# A minibinder for N5-carboxyaminoimidazole ribonucleotide mutase

The target is bacterial N5-carboxyaminoimidazole ribonucleotide mutase.

Target sequence: MGSEKDEDKMAPASEVLDSFGIEHEVHVMSAHRTPDRVAAFATAARDDGFGVIICGAGKAAHLAGAVAAHSTVPVIGVPIEAGGLGGMDALLATVQMPTGIPVATVAINSSANAAYLAVSILSLASIDAAKRLDEYRESLR

Starting binder: HDRVAIIYEDEEDPFGLGKFVHKLAKEYARGEITAEEVVEKYREFLEENNISFWDVEHYANVIILLGELFRR

The predicted pose of the binder on its target:
Amino acid sequence: MGSEKDEDKMAPASEVLDSFGIEHEVHVMSAHRTPDRVAAFATAARDDGFGVIICGAGKAAHLAGAVAAHSTVPVIGVPIEAGGLGGMDALLATVQMPTGIPVATVAINSSANAAYLAVSILSLASIDAAKRLDEYRESLR
Amino acid sequence: HDRVAIIYEDEEDPFGLGKFVHKLAKEYARGEITAEEVVEKYREFLEENNISFWDVEHYANVIILLGELFRR
Repeated sequence: MGSEKDEDKMAPASEVLDSFGIEHEVHVMSAHRTPDRVAAFATAARDDGFGVIICGAGKAAHLAGAVAAHSTVPVIGVPIEAGGLGGMDALLATVQMPTGIPVATVAINSSANAAYLAVSILSLASIDAAKRLDEYRESLR
Repeated sequence: HDRVAIIYEDEEDPFGLGKFVHKLAKEYARGEITAEEVVEKYREFLEENNISFWDVEHYANVIILLGELFRR
């Protein structure tokens, strides 16, 4: 069960991607209960046209790691605060990856920044995305 | 390669894994178990619950790091 807090924490990523006109899909799945489904998704991701995968999970969160183990598409992990540890458990579980299989990790609950980083990555091959990101940065000055 | 996938967990604490990790971190912080025992107990929990994980020893270090934070 995805909690209402997890959905609320991840919705900003969709909002940012929408604001840049970036096509995206949202999937809810569990690395622990449905590991084969996660592995199949990650394995197929490149051929399905995904240039970045954003993974959000709380507590003993290793969804991002499970995805990164099965895909070389860039993985961005969003540690989600759940329970009484302020998200420190999720942060460590997300960022502590063995050498060779990285997860690029943003701050606890910072799904919007995961999306901004995804746009930055996609902008290396998209002039339109690069222009929109430059315009966004100008708007912050 | 111009699309983004967003994936998130559908269950707050499947198998009670987060609760178990928290418990071991506290036991480690109190000196009740060693780092080696953390790895052993974590592996046992995963096996008992049929949880597959790509690097059990490396992930057990998360528990040890949490325990070090509890000591402060």

All structures and binding effects here are computed estimates that experiments would still have to confirm.

## The binder's strand and loops

Design 1 makes the binder mutations A5L and W54E. On the strand, A5 packs against target F41, F50 and I53, while loop residue W54 rests on target G65, A69, M97 and P98. The modelled interface is essentially unchanged, so the starting binder remains the incumbent, the best design so far. L5 loses target F41 and E54 finds no steady partner, which suggests that the tryptophan is dispensable, unless the two effects cancel.

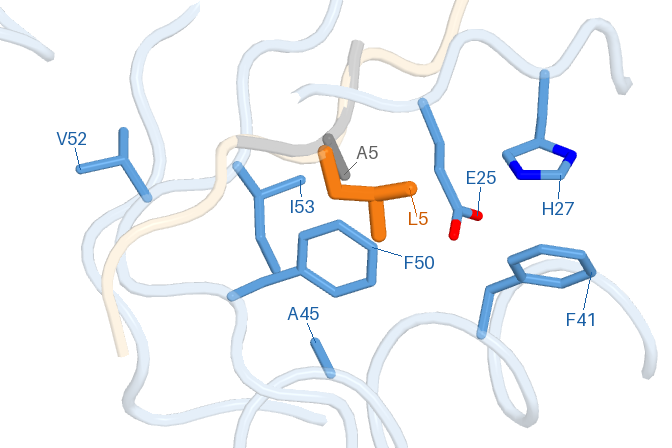
A5L near target F41, F50 and I53, with the old side chain in gray, the new one in orange and target residues in blue. Dashes in these pictures mark polar contacts in a single prediction; the description keeps to bonds found in a majority of the models.

Design 2 pairs I7L with F53L. Strand residue I7 touches target M29, F41, I53 and L63, and loop residue F53 touches target H62. The modelled interface improves, and both mutations enter the incumbent. L7 keeps its backbone hydrogen bonds but trades target I53 and L63 for H27, while L53 still meets H62. Leucine's branching may fit the strand better, though neither mutation is tested alone.

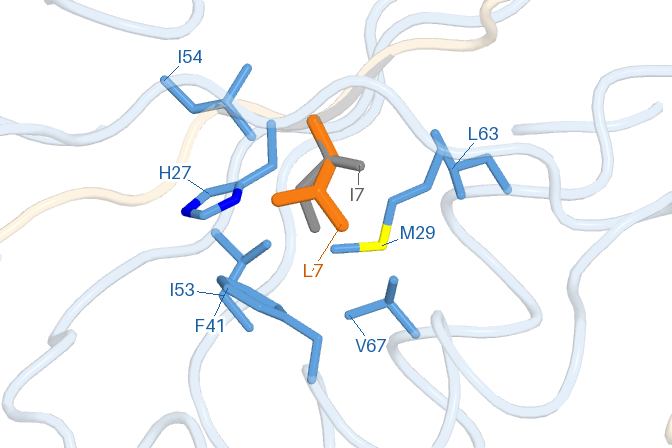
I7L among target H27, M29, F41, I53 and L63.

Design 3 combines V4L, E9D and F15Y. V4 packs on target L17, V52 and I54; in the following loop, E9 hydrogen-bonds to target S30 and the A31 backbone, and F15 lies against target H32 and R33. Together they are expected to reduce affinity. L4 reaches more target residues but loses a backbone bond to E23, D9 loses the bonds to S30 and A31, and Y15 only grazes its partners. Extra packing apparently cannot offset these losses.

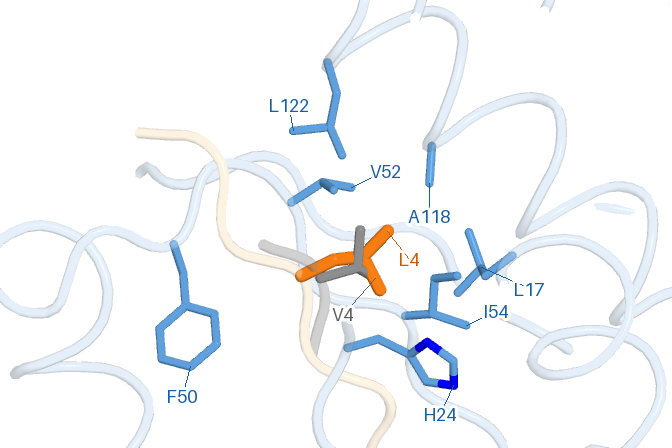
V4L beside target L17, H24, V52, I54, A118 and L122.

## Around target K59, M10 and the Q96–P98 loop

Design 4 introduces D13A, V21I and L65D. Loop residue D13 touches target K59, V21 in the first helix brushes target A60, and L65 in the third packs on target L92 and Q96. The modelled interface deteriorates sharply. A13 and I21 make no lasting contact, and D65 retains only a hydrogen bond to target Q96. Replacing hydrophobic packing with a carboxylate, which is costly to strip of water, is one plausible cause.

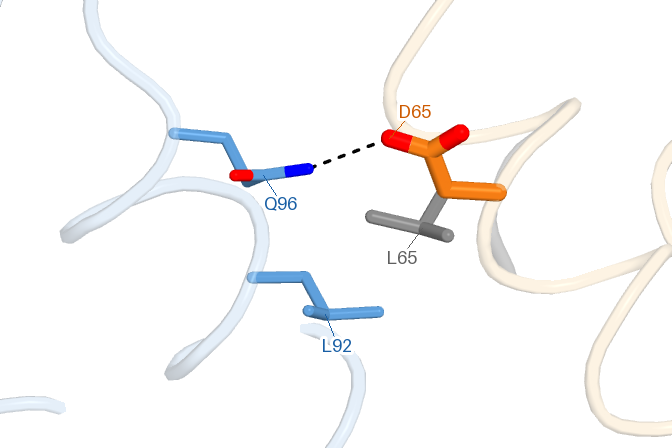
L65D beside target L92 and Q96.

Design 5 carries I6F, Y8N and E12Q. On the strand, I6 sits among target A13, S14, L17, V26 and I54, and Y8 spreads across target D6, E7, M10, V26, V28 and G56. Loop residue E12 forms a salt bridge with target K59. Predicted affinity falls. F6 adds target H24, N8 packs only on M10, and neutral Q12 loses K59. The missing charge pair may matter, as may the bulkier ring at position 6.

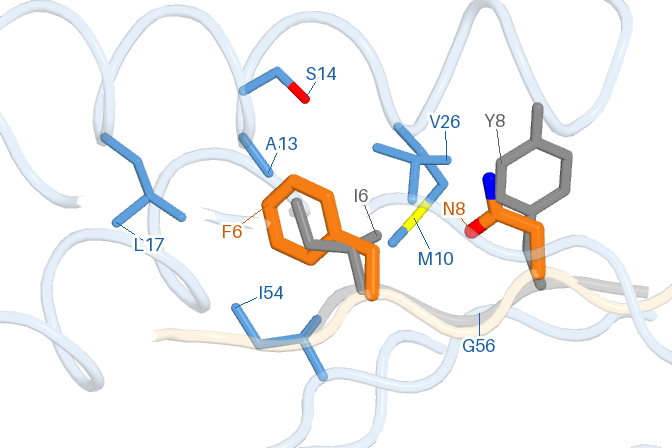
I6F and Y8N near target M10, A13, L17, V26 and I54.

Design 6 changes one loop residue with D55F. The aspartate makes only glancing contact with target P98. This mutation is expected to enhance affinity and joins the incumbent. F55 packs against target G65, A69, M97, P98 and I101, much of it surface that binder W54 covered at the start; W54 now lies on target A69 and H70. An aromatic ring probably suits this largely nonpolar patch better than a charge does.

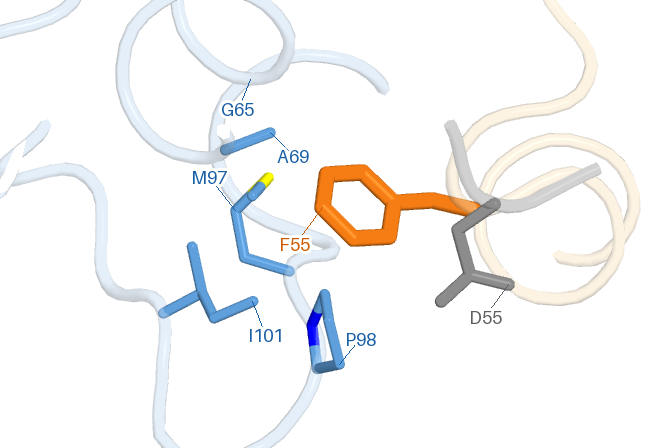
D55F among target G65, A69, M97, P98 and I101.

Design 7 tests E12P alone, at the glutamate that pairs with target K59. The modelled interface deteriorates. P12 has no steady partner, and binder E9 loses its hydrogen bond to target S30. Proline removes the charge and restricts the backbone, either of which could explain the result.

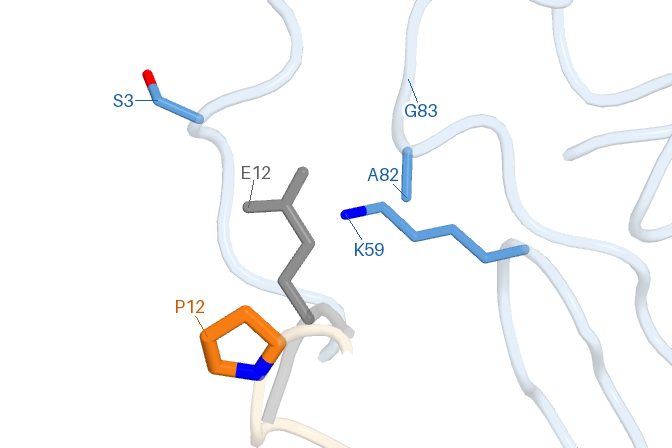
E12P near target S3 and K59.

Design 8 combines Y8E, E12P and W54E. In the incumbent, Y8 covers the surface around target M10, E12 pairs with target K59, and W54 touches target A69 and H70. The modelled interface improves, and all three are carried forward. E54 hydrogen-bonds to target H70, but P12 hardly reaches K59, and E8 packs only on M10 while sitting near the like-charged target D8. These contacts do not readily explain the gain, and no single mutation can claim it.

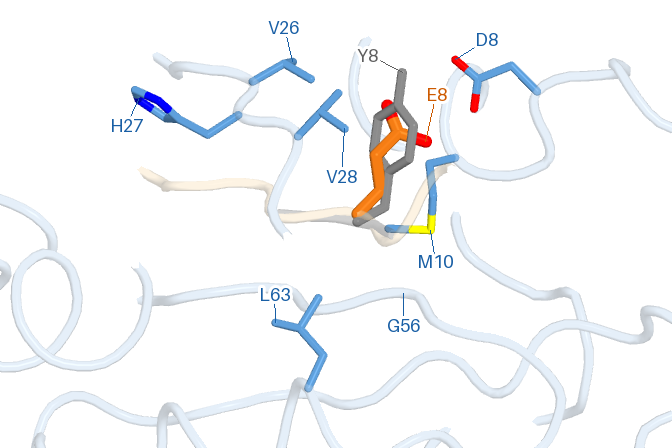
Y8E near target D8, M10, V26 and V28.

## The strand, the loop at target R33 and the third helix

Design 9 makes V4L, E54Y and L66P. V4 packs on target L17, V52 and I54, E54 bonds to target H70, and L66 in the third helix touches target M88, D89 and L92. Predicted affinity drops steeply. No reliable binding arrangement emerges, so new contacts cannot be assigned. Proline lacks the backbone NH that a helix needs, making L66P a reasonable suspect.

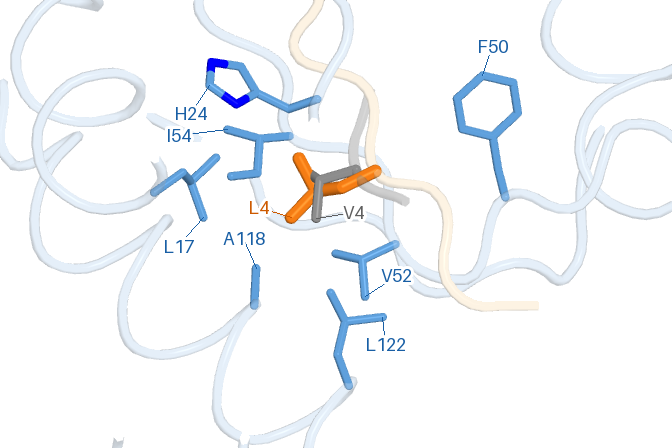
V4L with target L17, V52 and I54.

Design 10 brings together R3Q, I6L and E11G. Strand residue R3 forms salt bridges with target E23 and E25, I6 packs around target L17 and V26, and loop residue E11 pairs with target R33. The combination is expected to reduce affinity greatly. Q3 keeps its backbone pairing but loses the salt bridges, L6 exchanges target S14 and L17 for M10, and G11 loses contact. Removing complementary charges at separate sites probably contributes.

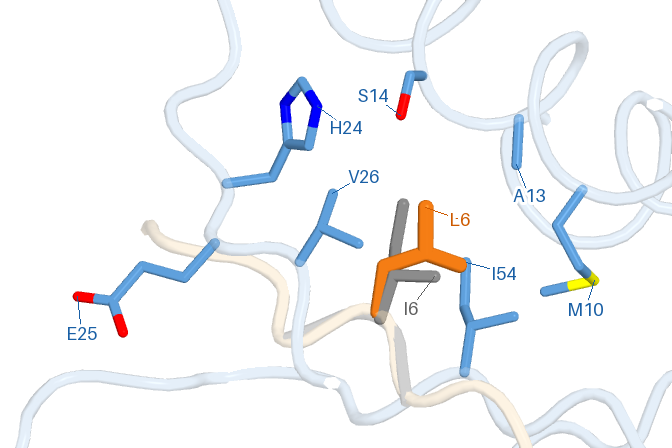
I6L near target M10, A13, S14, V26 and I54.

Design 11 is F15M, replacing the loop's phenylalanine against target H32 and R33. The modelled interface deteriorates. M15 touches the same partners, although binder E11 stops packing on target R33 and binder D10 gains a salt bridge to it. A flat ring may suit the planar histidine and arginine groups better than flexible methionine.

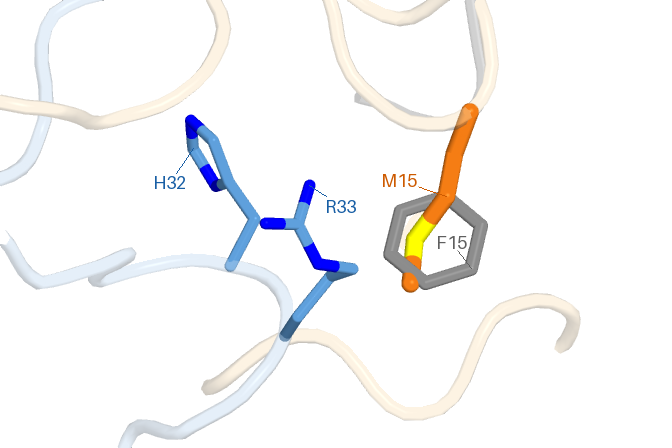
F15M beside target H32 and R33.

Design 12 uses E11P to replace the glutamate paired with target R33. Computed affinity declines. P11 merely brushes target M1 and G2. The lost salt bridge is the simplest explanation, though proline may also reshape the loop.

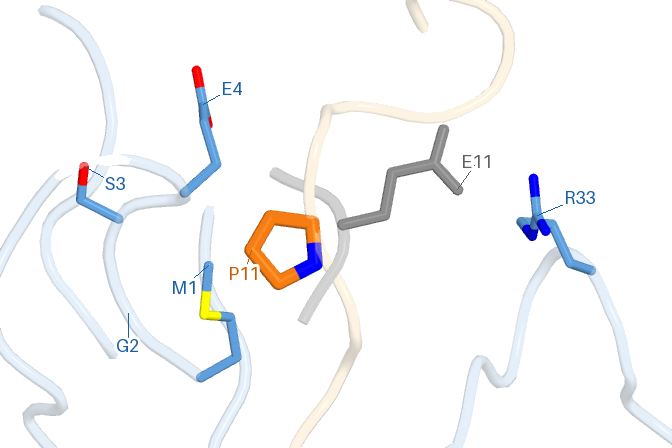
E11P with target M1, G2 and R33.

Design 13 makes L66S, where leucine rests on target M88, D89 and L92. A large loss of affinity is predicted. S66 scarcely reaches target L92, and binder Y42 stops packing on target H62. Serine is probably too small and polar to cover this patch, which also makes the earlier L66P a more credible liability.

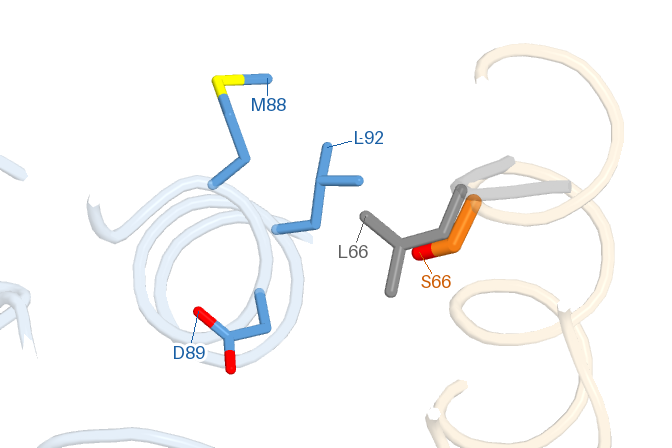
L66S facing target M88, D89 and L92.

## Around target H32, H62 and H70

Design 14 combines E8L, I51K and L69D. E8 touches target M10 near target D8, loop residue I51 packs on target H32, and L69 in the third helix meets target M88. The modelled interface deteriorates markedly. L8 shifts to target D6 and E7, K51 bonds to the H32 backbone, and D69 loses contact. Any relief of charge repulsion at position 8 seems outweighed, perhaps by turning two hydrophobic residues into charged ones.

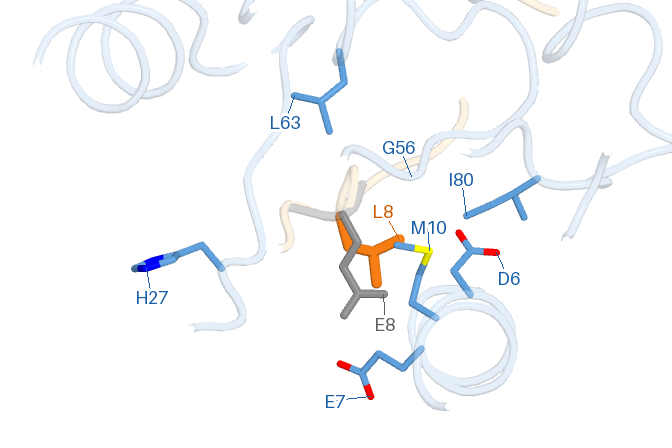
E8L near target D6, E7 and M10.

Design 15 tests Y42R in the second helix, where tyrosine both packs on and hydrogen-bonds to target H62. It is expected to reduce affinity substantially. R42 finds no stable partner, and binder I51 and L66 lose target H32 and D89, respectively. The tyrosine may help position neighbouring parts of the binder as well as holding the histidine.

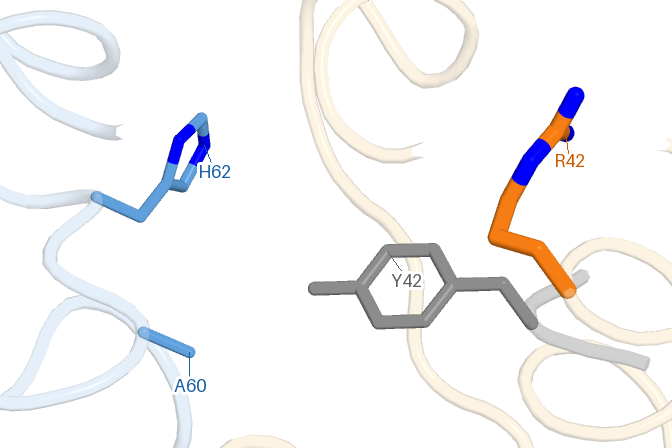
Y42R near target A60 and H62.

Design 16 contains D10S, G18A and L65E. Loop residue D10 touches target V28, G18 in the first helix grazes target K59 and A60, and L65 packs on target L92 and Q96. The modelled interface deteriorates severely. S10 bonds to the target M29 backbone and A18 meets K59, but E65 loses L92 and only hydrogen-bonds to Q96. This echoes L65D and suggests that acids are unwelcome here, although neither is tested alone.

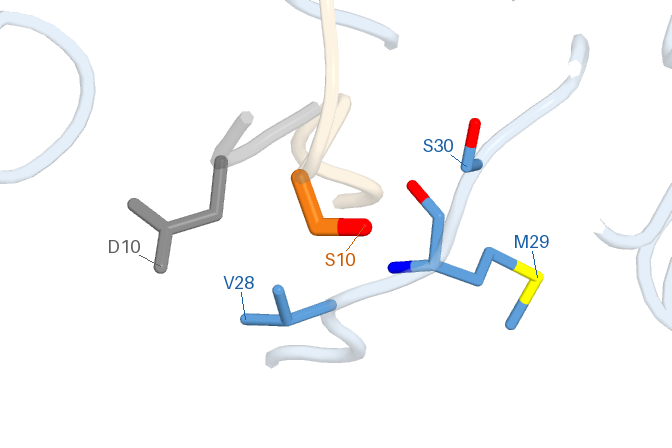
D10S beside target V28, M29 and S30.

Design 17 makes E9Y, E11G and I51M. E9 bonds to target S30 and A31, E11 pairs with target R33, and I51 touches target H32. Predicted affinity falls considerably. Y9 packs on target M29 and S30 without those hydrogen bonds, G11 loses its partner, and M51 keeps H32. As with E9D and E11P, the loss of the loop's polar contacts is a likely contributor.

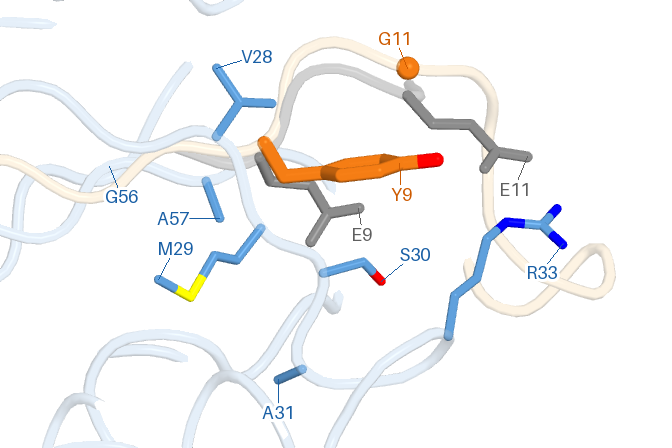
E9Y and E11G near target M29, S30, A31 and R33.

Design 18 is E54L, replacing the glutamate bonded to target H70. The modelled interface holds roughly level, and the incumbent stays. L54 packs on target A69 instead. The position appears tolerant, so the hydrogen bond alone is unlikely to explain design 8.

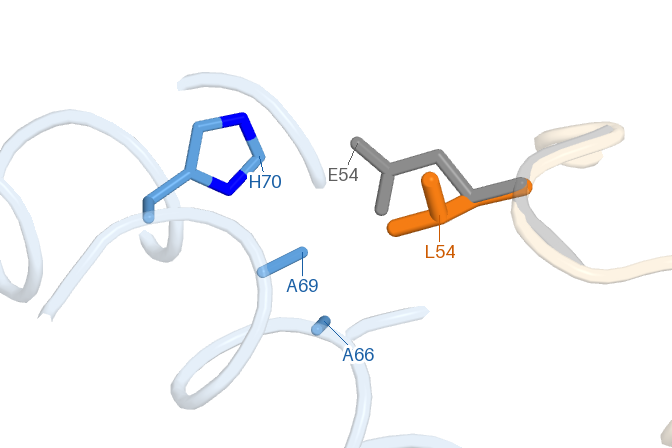
E54L near target A66, A69 and H70.

## The whole interface

Design 8 is the best overall, carrying I7L, Y8E, E12P, F53L, W54E and D55F. Its interface is confidently predicted, and it is expected to bind far better than the starting binder.

Final binder: HDRVAILEEDEPDPFGLGKFVHKLAKEYARGEITAEEVVEKYREFLEENNISLEFVEHYANVIILLGELFRR

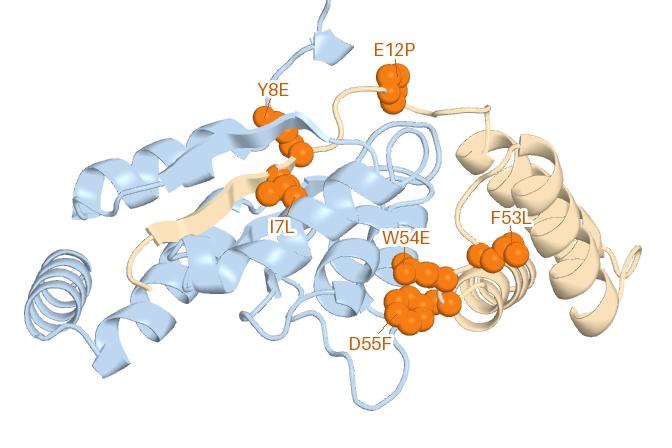
The final complex, with the target in pale blue, the binder in pale orange and side chains that differ from the start as orange spheres.

The predictions favor a binder strand, residues 3–8, that pairs through its backbone with the target's strands and keeps aliphatic side chains at positions 4–7. Binder R3 complements target E23 and E25, E9 reaches target S30 and A31, and E11 pairs with target R33. The evidence for R3 and E9 comes only from combined mutations.

Single mutations give the clearest preferences: binder F55 on the nonpolar patch around target M97 and P98, Y42 against target H62, F15 against target H32 and R33, and L66 against target M88 and L92. Hydrophobic residues also appear preferable at binder positions 65 and 69. Position 54 accepts glutamate or leucine, whereas P12 is favored only alongside Y8E and W54E.

The changes to avoid are small polar residues, acids or proline on the third helix's contact face, and loss of the charge pairs at binder positions 3 and 11. In these models, a new hydrogen bond seldom makes up for lost hydrophobic packing.